The target is a polymerase/histidinol phosphatase N-terminal domain-containing protein from Chloroflexota, possibly represented here by just one domain.

Target sequence: MYIDLHTHSIASDDSKASVEGFAKWTNMLRARGFRIDGFVLTEHRQFDLSIDYSELSEKYDILILKGAELDTDCGHFLVYGINEKICDLIDLEDININAEYLIETCIEHSAIAIPAHPGRKGIGLFENLSKHPNILNKISAIEGLNHSNRLDEQIKTTNFIKKHKYPSIGGSDSHIVSTIGKCMTHFDDLITTEKDLVQALKSNRYAAVQIENTTSQKP

Starting binder sequence: QKMPKEKFEKKLKKLAKKGNAELAEDLEDYYDSGDIEKLKKILRKYKNNPKVKEMKDIMGGEDEDGYDDAAEQLHNNPDAFEMFLDFLAQQ

Predicted complex (target, then binder):
Amino acid sequence: MYIDLHTHSIASDDSKASVEGFAKWTNMLRARGFRIDGFVLTEHRQFDLSIDYSELSEKYDILILKGAELDTDCGHFLVYGINEKICDLIDLEDININAEYLIETCIEHSAIAIPAHPGRKGIGLFENLSKHPNILNKISAIEGLNHSNRLDEQIKTTNFIKKHKYPSIGGSDSHIVSTIGKCMTHFDDLITTEKDLVQALKSNRYAAVQIENTTSQKP
Amino acid sequence: QKMPKEKFEKKLKKLAKKGNAELAEDLEDYYDSGDIEKLKKILRKYKNNPKVKEMKDIMGGEDEDGYDDAAEQLHNNPDAFEMFLDFLAQQ
Repeated sequence: MYIDLHTHSIASDDSKASVEGFAKWTNMLRARGFRIDGFVLTEHRQFDLSIDYSELSEKYDILILKGAELDTDCGHFLVYGINEKICDLIDLEDININAEYLIETCIEHSAIAIPAHPGRKGIGLFENLSKHPNILNKISAIEGLNHSNRLDEQIKTTNFIKKHKYPSIGGSDSHIVSTIGKCMTHFDDLITTEKDLVQALKSNRYAAVQIENTTSQKP
Repeated sequence: QKMPKEKFEKKLKKLAKKGNAELAEDLEDYYDSGDIEKLKKILRKYKNNPKVKEMKDIMGGEDEDGYDDAAEQLHNNPDAFEMFLDFLAQQ
């Protein structure tokens, strides 16, 4: 399955993209021979337990899952499998969440936290490592491919993965409709729920991909 | 990077054959100039074309700011512009 793990809709105040706009655009990408099976809405510093995208998912034949992008003392983290217990234990609106506590809390409550765009200035993992000497032993994957990364940020990330051998996810970091699916994660496993996604992310049977590498072999 | 001219001309010819000759001419003028203001004007001029309206609403939303937002996406993303041309040529 091909899933964009990092997107922002108009629920994030810095995005212009509606969720239906994303769904329509992914159908247009498929009509052109690209593979995209779903996307995850990783909204900034929030998670709405009550929102249900199943009607849009059925209408456009696209998997729509929920996650978050949270602000920590070690850069931004993508969180998958957020539930009521995590919302009780973590102040999602806090701009300075303790990153190690976030990782441990997610592990304890059937979720996973992954460093977003780790090579990015200020908000990436790499510039914060000296303040967090144990964090590399606690993370299980990183965002190795992000469409919004500058070239130098992506090179740092590629070199880090070569050295440390972390599993790598891909996402677009879309804030506009037309960039969804540009970078994705290819999973060997079938994913239909946030729980399935968390299990797949713990299994390491995935790779970051660019959309250009997902074209069908059809003439 | 800009869509190659030969590819653009092929898609434009297909659009013109579908009864959209004026729209095709305006899009050629935009392509040749690279002037985003021309693309913003095109989206507004053809707002009653169902496919233009649908693409603008998908990319920019249904409000008045949506024309400029859609034009910016089309201008800055050659793959999105190609998808737009193909979508316009569908009947």

All structures and binding effects below are computed, not measured, and may be mistaken.

## Variant 1: Q73A

Q73A shortens a side chain in helix 5 of the binder, where Gln73 rests against target Ile176 and hydrogen-bonds to Ser178, including its backbone. Predicted affinity decreases, and the starting design remains the best design so far.

Ala73 bonds to Ser178 only through its own backbone and no longer reaches Ile176. Elsewhere, binder Ile58 gains contact with target Trp25 and binder Met59 with Val177 and Ser178, while binder Glu82 stops lying against Arg32. These shifts apparently cannot make up for the missing polar side chain.

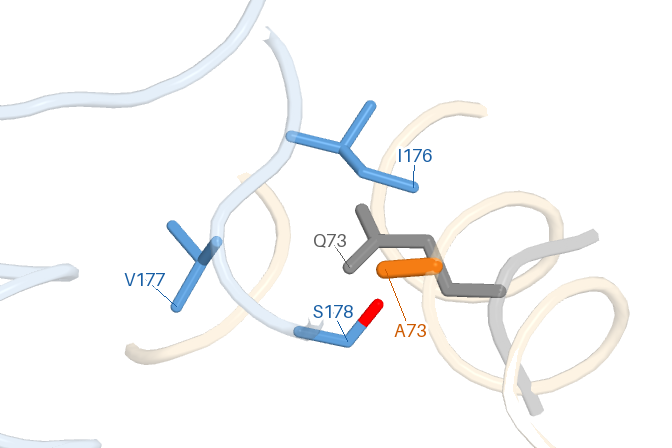
Q73A near target Ile176, Val177 and Ser178, with the old side chain in gray, the new one in orange and the target's residues in blue. In every panel, a dashed line is a polar contact in that particular model; the discussion ignores those that don't recur across predictions.

## Variant 2: I42V

I42V removes one carbon from Ile42, a residue in binder helix 3 that has no persistent contact with the target. Predicted affinity is essentially unchanged, and the mutation is not kept.

Val42 also stays out of the interface, which probably explains why this conservative exchange matters so little.

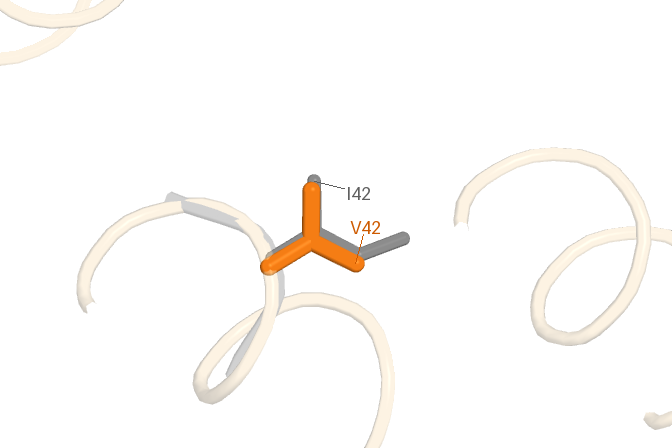
I42V, with no target residue close enough to be drawn.

## Variant 3: A80G

In binder helix 6, Ala80 sets its methyl group against target Trp25, and A80G removes that group. Predicted affinity is lower than for the starting design.

Gly80 only grazes Trp25, although binder Asn77 gains another hydrogen bond to Ser178. The likely cost is lost nonpolar contact with the tryptophan ring. Glycine also tends to destabilize helices, which may contribute.

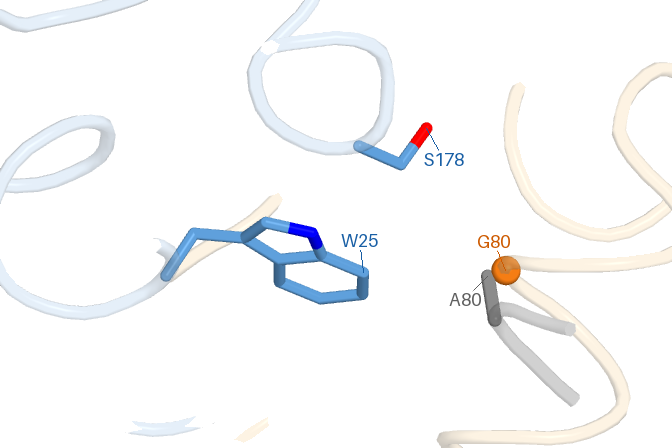
A80G with target Trp25 and Ser178.

## Variant 4: F87Y

F87Y adds a hydroxyl group to Phe87, which lies farther along binder helix 6 and touches target Met28. The variant shows no appreciable change in predicted affinity and is not adopted.

Tyr87 makes no consistent contact with the target. Since the Met28 contact disappears without a clear penalty, this position probably contributes little.

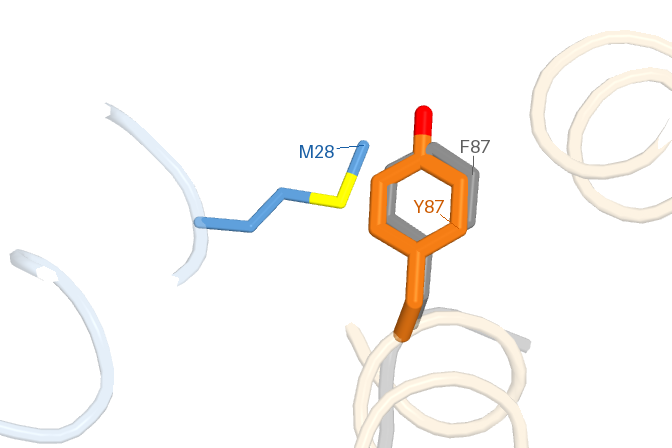
F87Y beside target Met28.

## Variant 5: Q73Y

Q73Y puts a large aromatic side chain in place of binder Gln73, the residue that meets target Ile176 and hydrogen-bonds to Ser178. Predicted affinity decreases sharply.

The modelled complex has no reliable arrangement, so contacts cannot be assigned to Tyr73. A rigid ring plausibly fits poorly where a slender amide approaches the target backbone, even though tyrosine can also form hydrogen bonds.

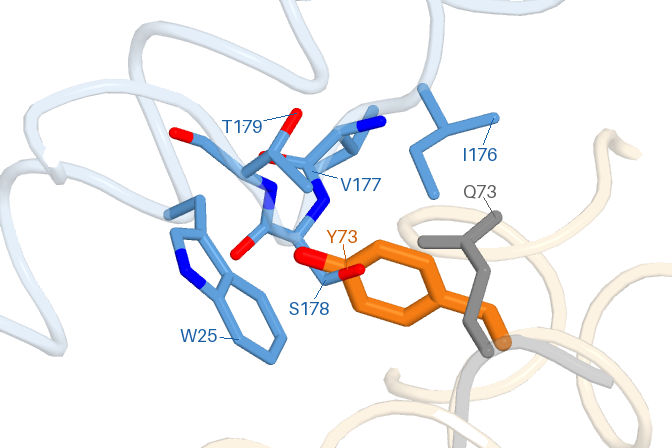
Q73Y, with the variant laid onto the earlier design's pose, near target Trp25, Ile176, Val177, Ser178 and Thr179.

## Variant 6: M59A

Met59, in binder helix 4, lies against target Trp25, and M59A cuts it back to a methyl group. The result is lower predicted affinity.

The binder's placement on the target becomes uncertain, so the new contacts are unknown. Methionine is long, flexible and well suited to covering an aromatic ring, and alanine is probably too short to take over that role.

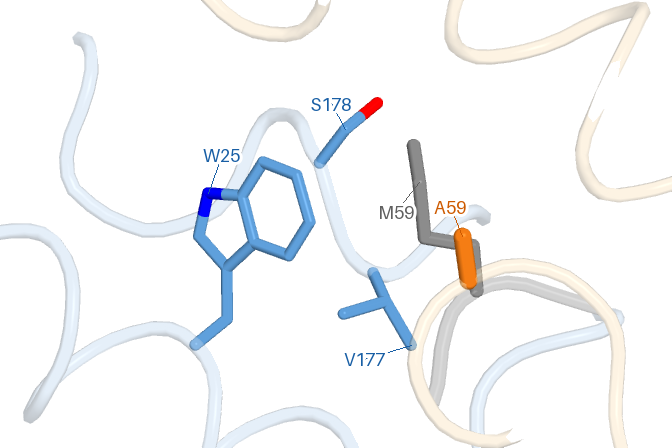
M59A with target Trp25, Val177 and Ser178.

## Variant 7: M55W

M55W enlarges another residue of binder helix 4, Met55, which contacts target Met28. Relative to the starting design, predicted affinity decreases.

Trp55 touches both Trp25 and Met28, and binder Glu54 gains a salt bridge with target Lys24. However, binder Met83 loses its contact with Leu29. The bulky ring may disturb how neighboring side chains fit this nonpolar patch, at a cost that outweighs the added contacts.

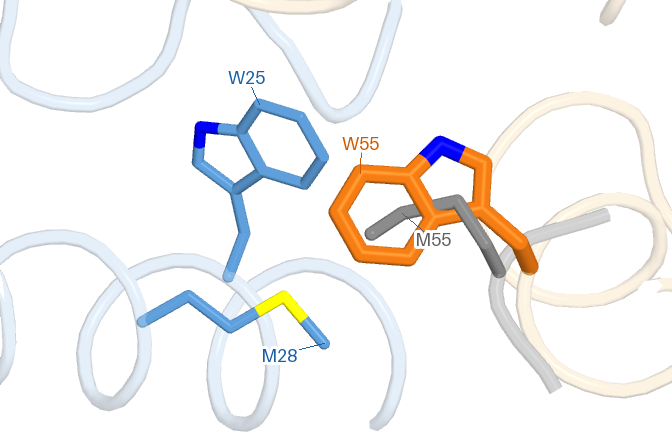
M55W next to target Trp25 and Met28.

## Variant 8: I58F

I58F replaces the branched side chain of Ile58, which rests against target Lys24 from binder helix 4, with an aromatic ring. Predicted affinity is lower for this variant.

Phe58 keeps the Lys24 contact and also reaches Gly21, so the contacts alone do not explain the decrease. A flat ring may fit against this target helix less well than a compact aliphatic group.

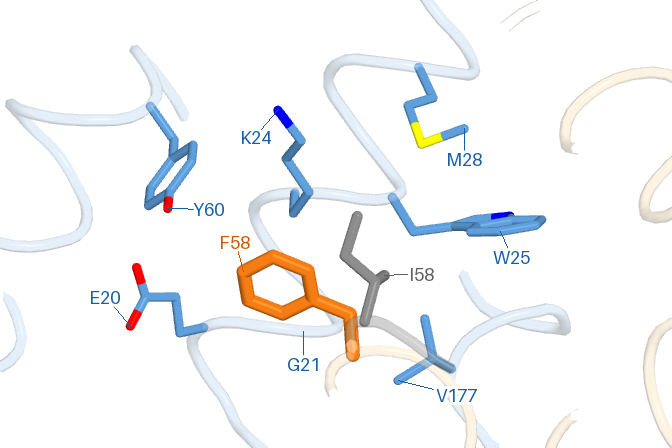
I58F among target residues including Gly21, Lys24, Trp25 and Met28.

## Variant 9: I58H

I58H exchanges the same binder isoleucine, the neighbor of target Lys24, for a smaller and more polar ring than phenylalanine. A large decrease in predicted affinity follows.

No dependable binding geometry emerges. Both rings fare worse than isoleucine, suggesting that shape matters here. Histidine may do especially poorly because it also gives up hydrophobic character beside the hydrocarbon part of the lysine.

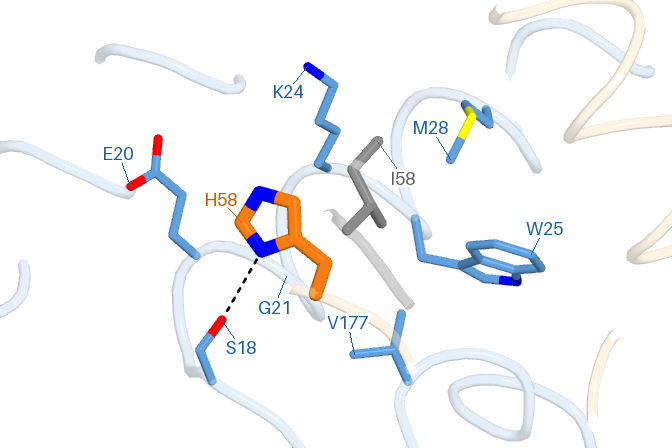
I58H among target residues including Gly21, Lys24, Trp25 and Met28.

## Variant 10: D86E

Asp86 in binder helix 6 forms a salt bridge with target Arg32, and D86E lengthens it while preserving its charge. Predicted affinity stays about the same, so aspartate is retained.

Glu86 forms the same salt bridge. The long, flexible arginine can presumably adjust to either acid.

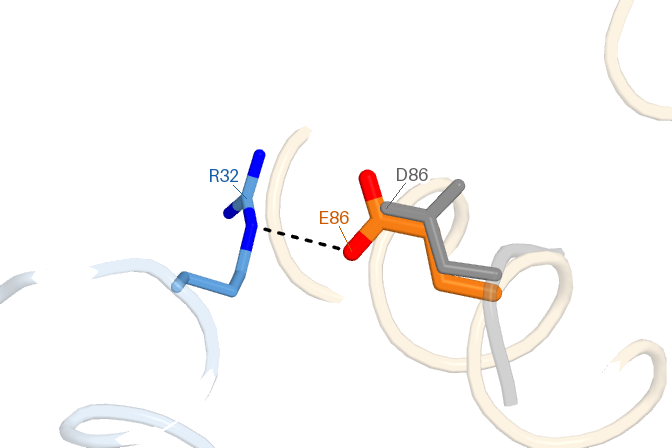
D86E with target Arg32.

## Variant 11: M83Y

M83Y alters Met83, which extends from binder helix 6 across target Trp25, Met28, Leu29 and Arg32. Predicted affinity decreases, and the starting design is still the best design so far.

Tyr83 maintains contact with Trp25, Met28 and Arg32 but misses Leu29. A flexible methionine probably follows this uneven surface better than a rigid ring. M55W loses the same Leu29 contact, which hints that it matters, though neither variant isolates its effect.

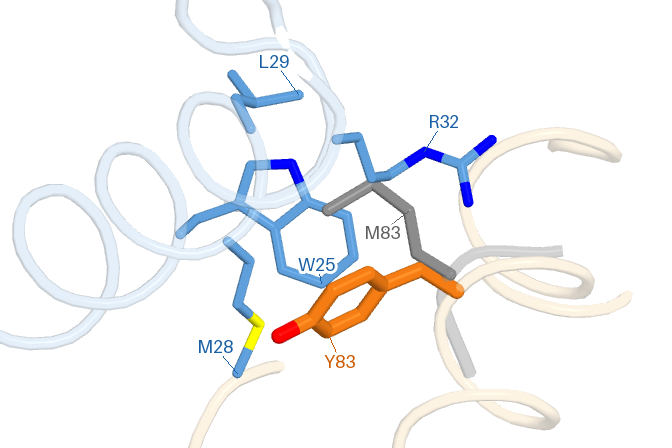
M83Y against target Trp25, Met28, Leu29 and Arg32.

## Variant 12: Q73F

Q73F gives binder position 73 a purely nonpolar ring in place of the glutamine that contacts target Ile176 and bonds to Ser178. The variant has lower predicted affinity than the starting design.

The binder docks differently, with Phe73 against target Gly21, Lys24, Trp25, Met28 and Val177. The ring thus finds a largely nonpolar surface, but the hydrogen bonds from this position to Ser178 are gone. Together with the tyrosine result, this suggests that the original site does not readily accommodate an aromatic group.

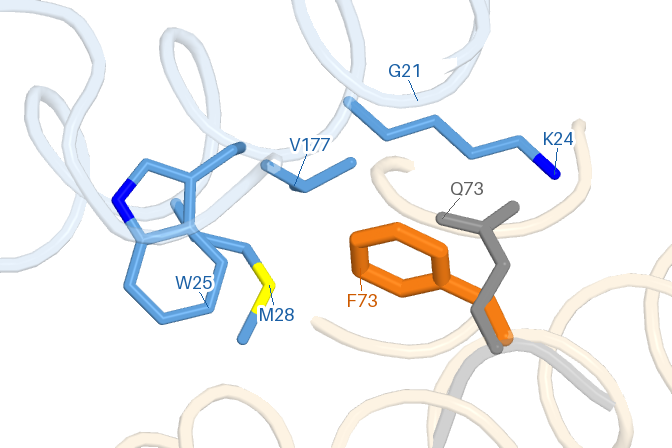
Q73F, with the old binder laid onto the new pose, near target Gly21, Lys24, Trp25, Met28 and Val177.

## Variant 13: Q73N

Q73N shortens binder Gln73 by one carbon but keeps the amide group with which it approaches target Ile176 and Ser178. Predicted affinity is comparable to that of the starting design, and the mutation is not carried forward.

Asn73 touches Ile176 and Ser178, preserves the hydrogen bonds to Ser178 and adds one to the Val177 backbone. Binder Ile58, Met59 and Glu82 change their contacts just as they do in Q73A. That comparison points to the small polar side chain as the feature that alanine lacks.

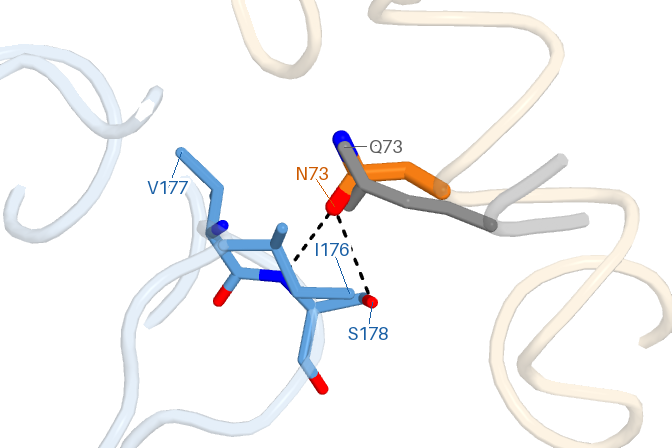
Q73N with target Ile176, Val177 and Ser178.

## Variant 14: N77E

N77E introduces a negative charge into the binder loop between helices 5 and 6, where Asn77 hydrogen-bonds to the backbone of target Ser178. Predicted affinity increases, and this variant becomes the best design so far.

Glu77 lacks that hydrogen bond and makes only marginal contact with Ile176, Ser178, Thr179 and Lys182. Binder Glu82 also stops lying against Arg32. The contacts do not account for the gain. Attraction to the positively charged Lys182 is one possibility, although Glu77 forms no steady salt bridge with it.

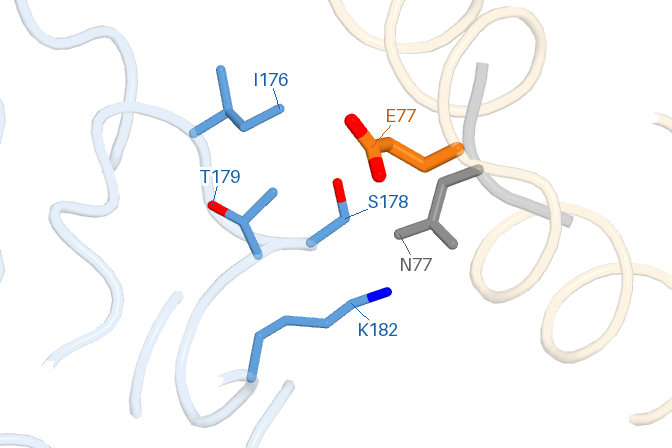
N77E near target Ile176, Ser178, Thr179 and Lys182.

## Variant 15: Q73E

Q73E, added to the N77E design, turns the amide of binder Gln73 into a carboxylate of similar size. In that design, the glutamine still touches target Ile176 and hydrogen-bonds to Ser178. Predicted affinity is higher than with N77E alone, making N77E+Q73E the best design so far.

Glu73 lies against Ile176 and Ser178, keeps the Ser178 hydrogen bonds and also bonds to the Val177 backbone. Binder Glu77 settles against Ile176, while binder Asp69 loses its nonpolar contact with Lys16 but keeps the salt bridge.

Asn73 makes the same kinds of contacts without a gain, albeit in the starting background, so the charge is probably important. A carboxylate is a strong hydrogen-bond acceptor, well matched to backbone NH groups and a serine hydroxyl at the start of a helix, where Val177 and Ser178 sit.

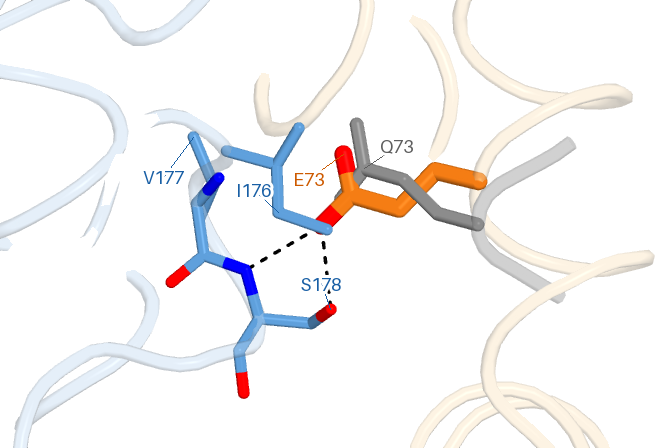
Q73E with target Ile176, Val177 and Ser178.

## Variant 16: E77L

E77L places a nonpolar side chain at binder loop position 77, where the glutamate of the best design so far rests against target Ile176. Predicted affinity is much lower, and Glu77 is retained.

Leu77 only brushes Ile176, Ser178 and Thr179. Binder Glu73 loses its hydrogen bond to the Val177 backbone, and binder Glu72 loses a salt bridge with target Lys16. The position seems to favor a polar, preferably acidic, residue, perhaps partly because it helps keep helix 5 aligned with its partners.

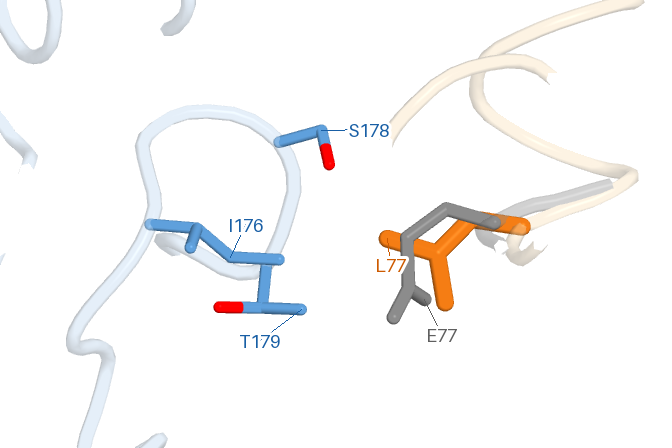
E77L near target Ile176, Ser178 and Thr179.

## Final design and target preferences

The best design overall carries Q73E+N77E. Its predicted affinity is far higher than that of the starting design, and its interface is modelled with confidence.

Final binder sequence: QKMPKEKFEKKLKKLAKKGNAELAEDLEDYYDSGDIEKLKKILRKYKNNPKVKEMKDIMGGEDEDGYDDAAEELHNEPDAFEMFLDFLAQQ

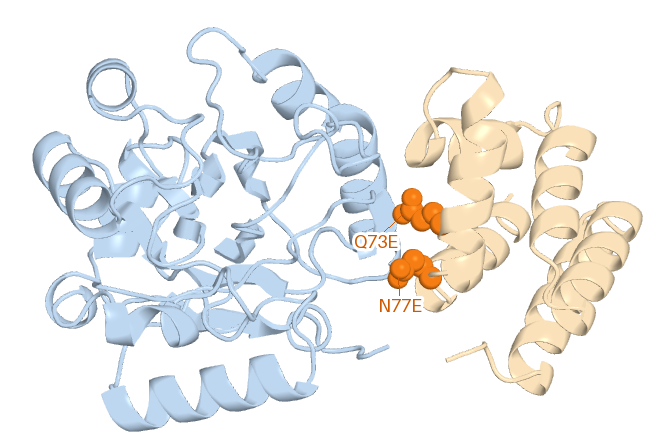
The whole final complex, with the target in pale blue, the binder in pale orange and the side chains that differ from the start as orange spheres.

The predictions favor acidic binder residues beside the target segment from Ile176 to Lys182. Glutamate does best at position 73, where it hydrogen-bonds to Val177 and Ser178. Amides are tolerated there, whereas alanine and aromatic rings lower predicted affinity. Position 77 also favors glutamate, over asparagine and especially over leucine.

At the nonpolar patch formed by target Trp25, Met28 and Leu29, and the adjoining Lys24, the predictions favor flexible or compact hydrophobic side chains: methionine at binder positions 55, 59 and 83, isoleucine at 58 and alanine at 80. They argue against the rings tried at 55, 58 and 83, even those that add contacts, and against trimming 59 or 80. The conservative changes at 42 and 87 make little difference.

Around this patch, binder acids meet the target's positive charges: Glu54 pairs with Lys24, Asp69 and Glu72 with Lys16, Asp79 with Lys182, and Glu82 and Asp86 with Arg32. Of these, only position 86 is varied, and it accepts either acid. Overall, the predictions favor a closely fitted, nonaromatic hydrophobic center bordered by acidic side chains, with a carboxylate facing the backbone of Val177 and Ser178.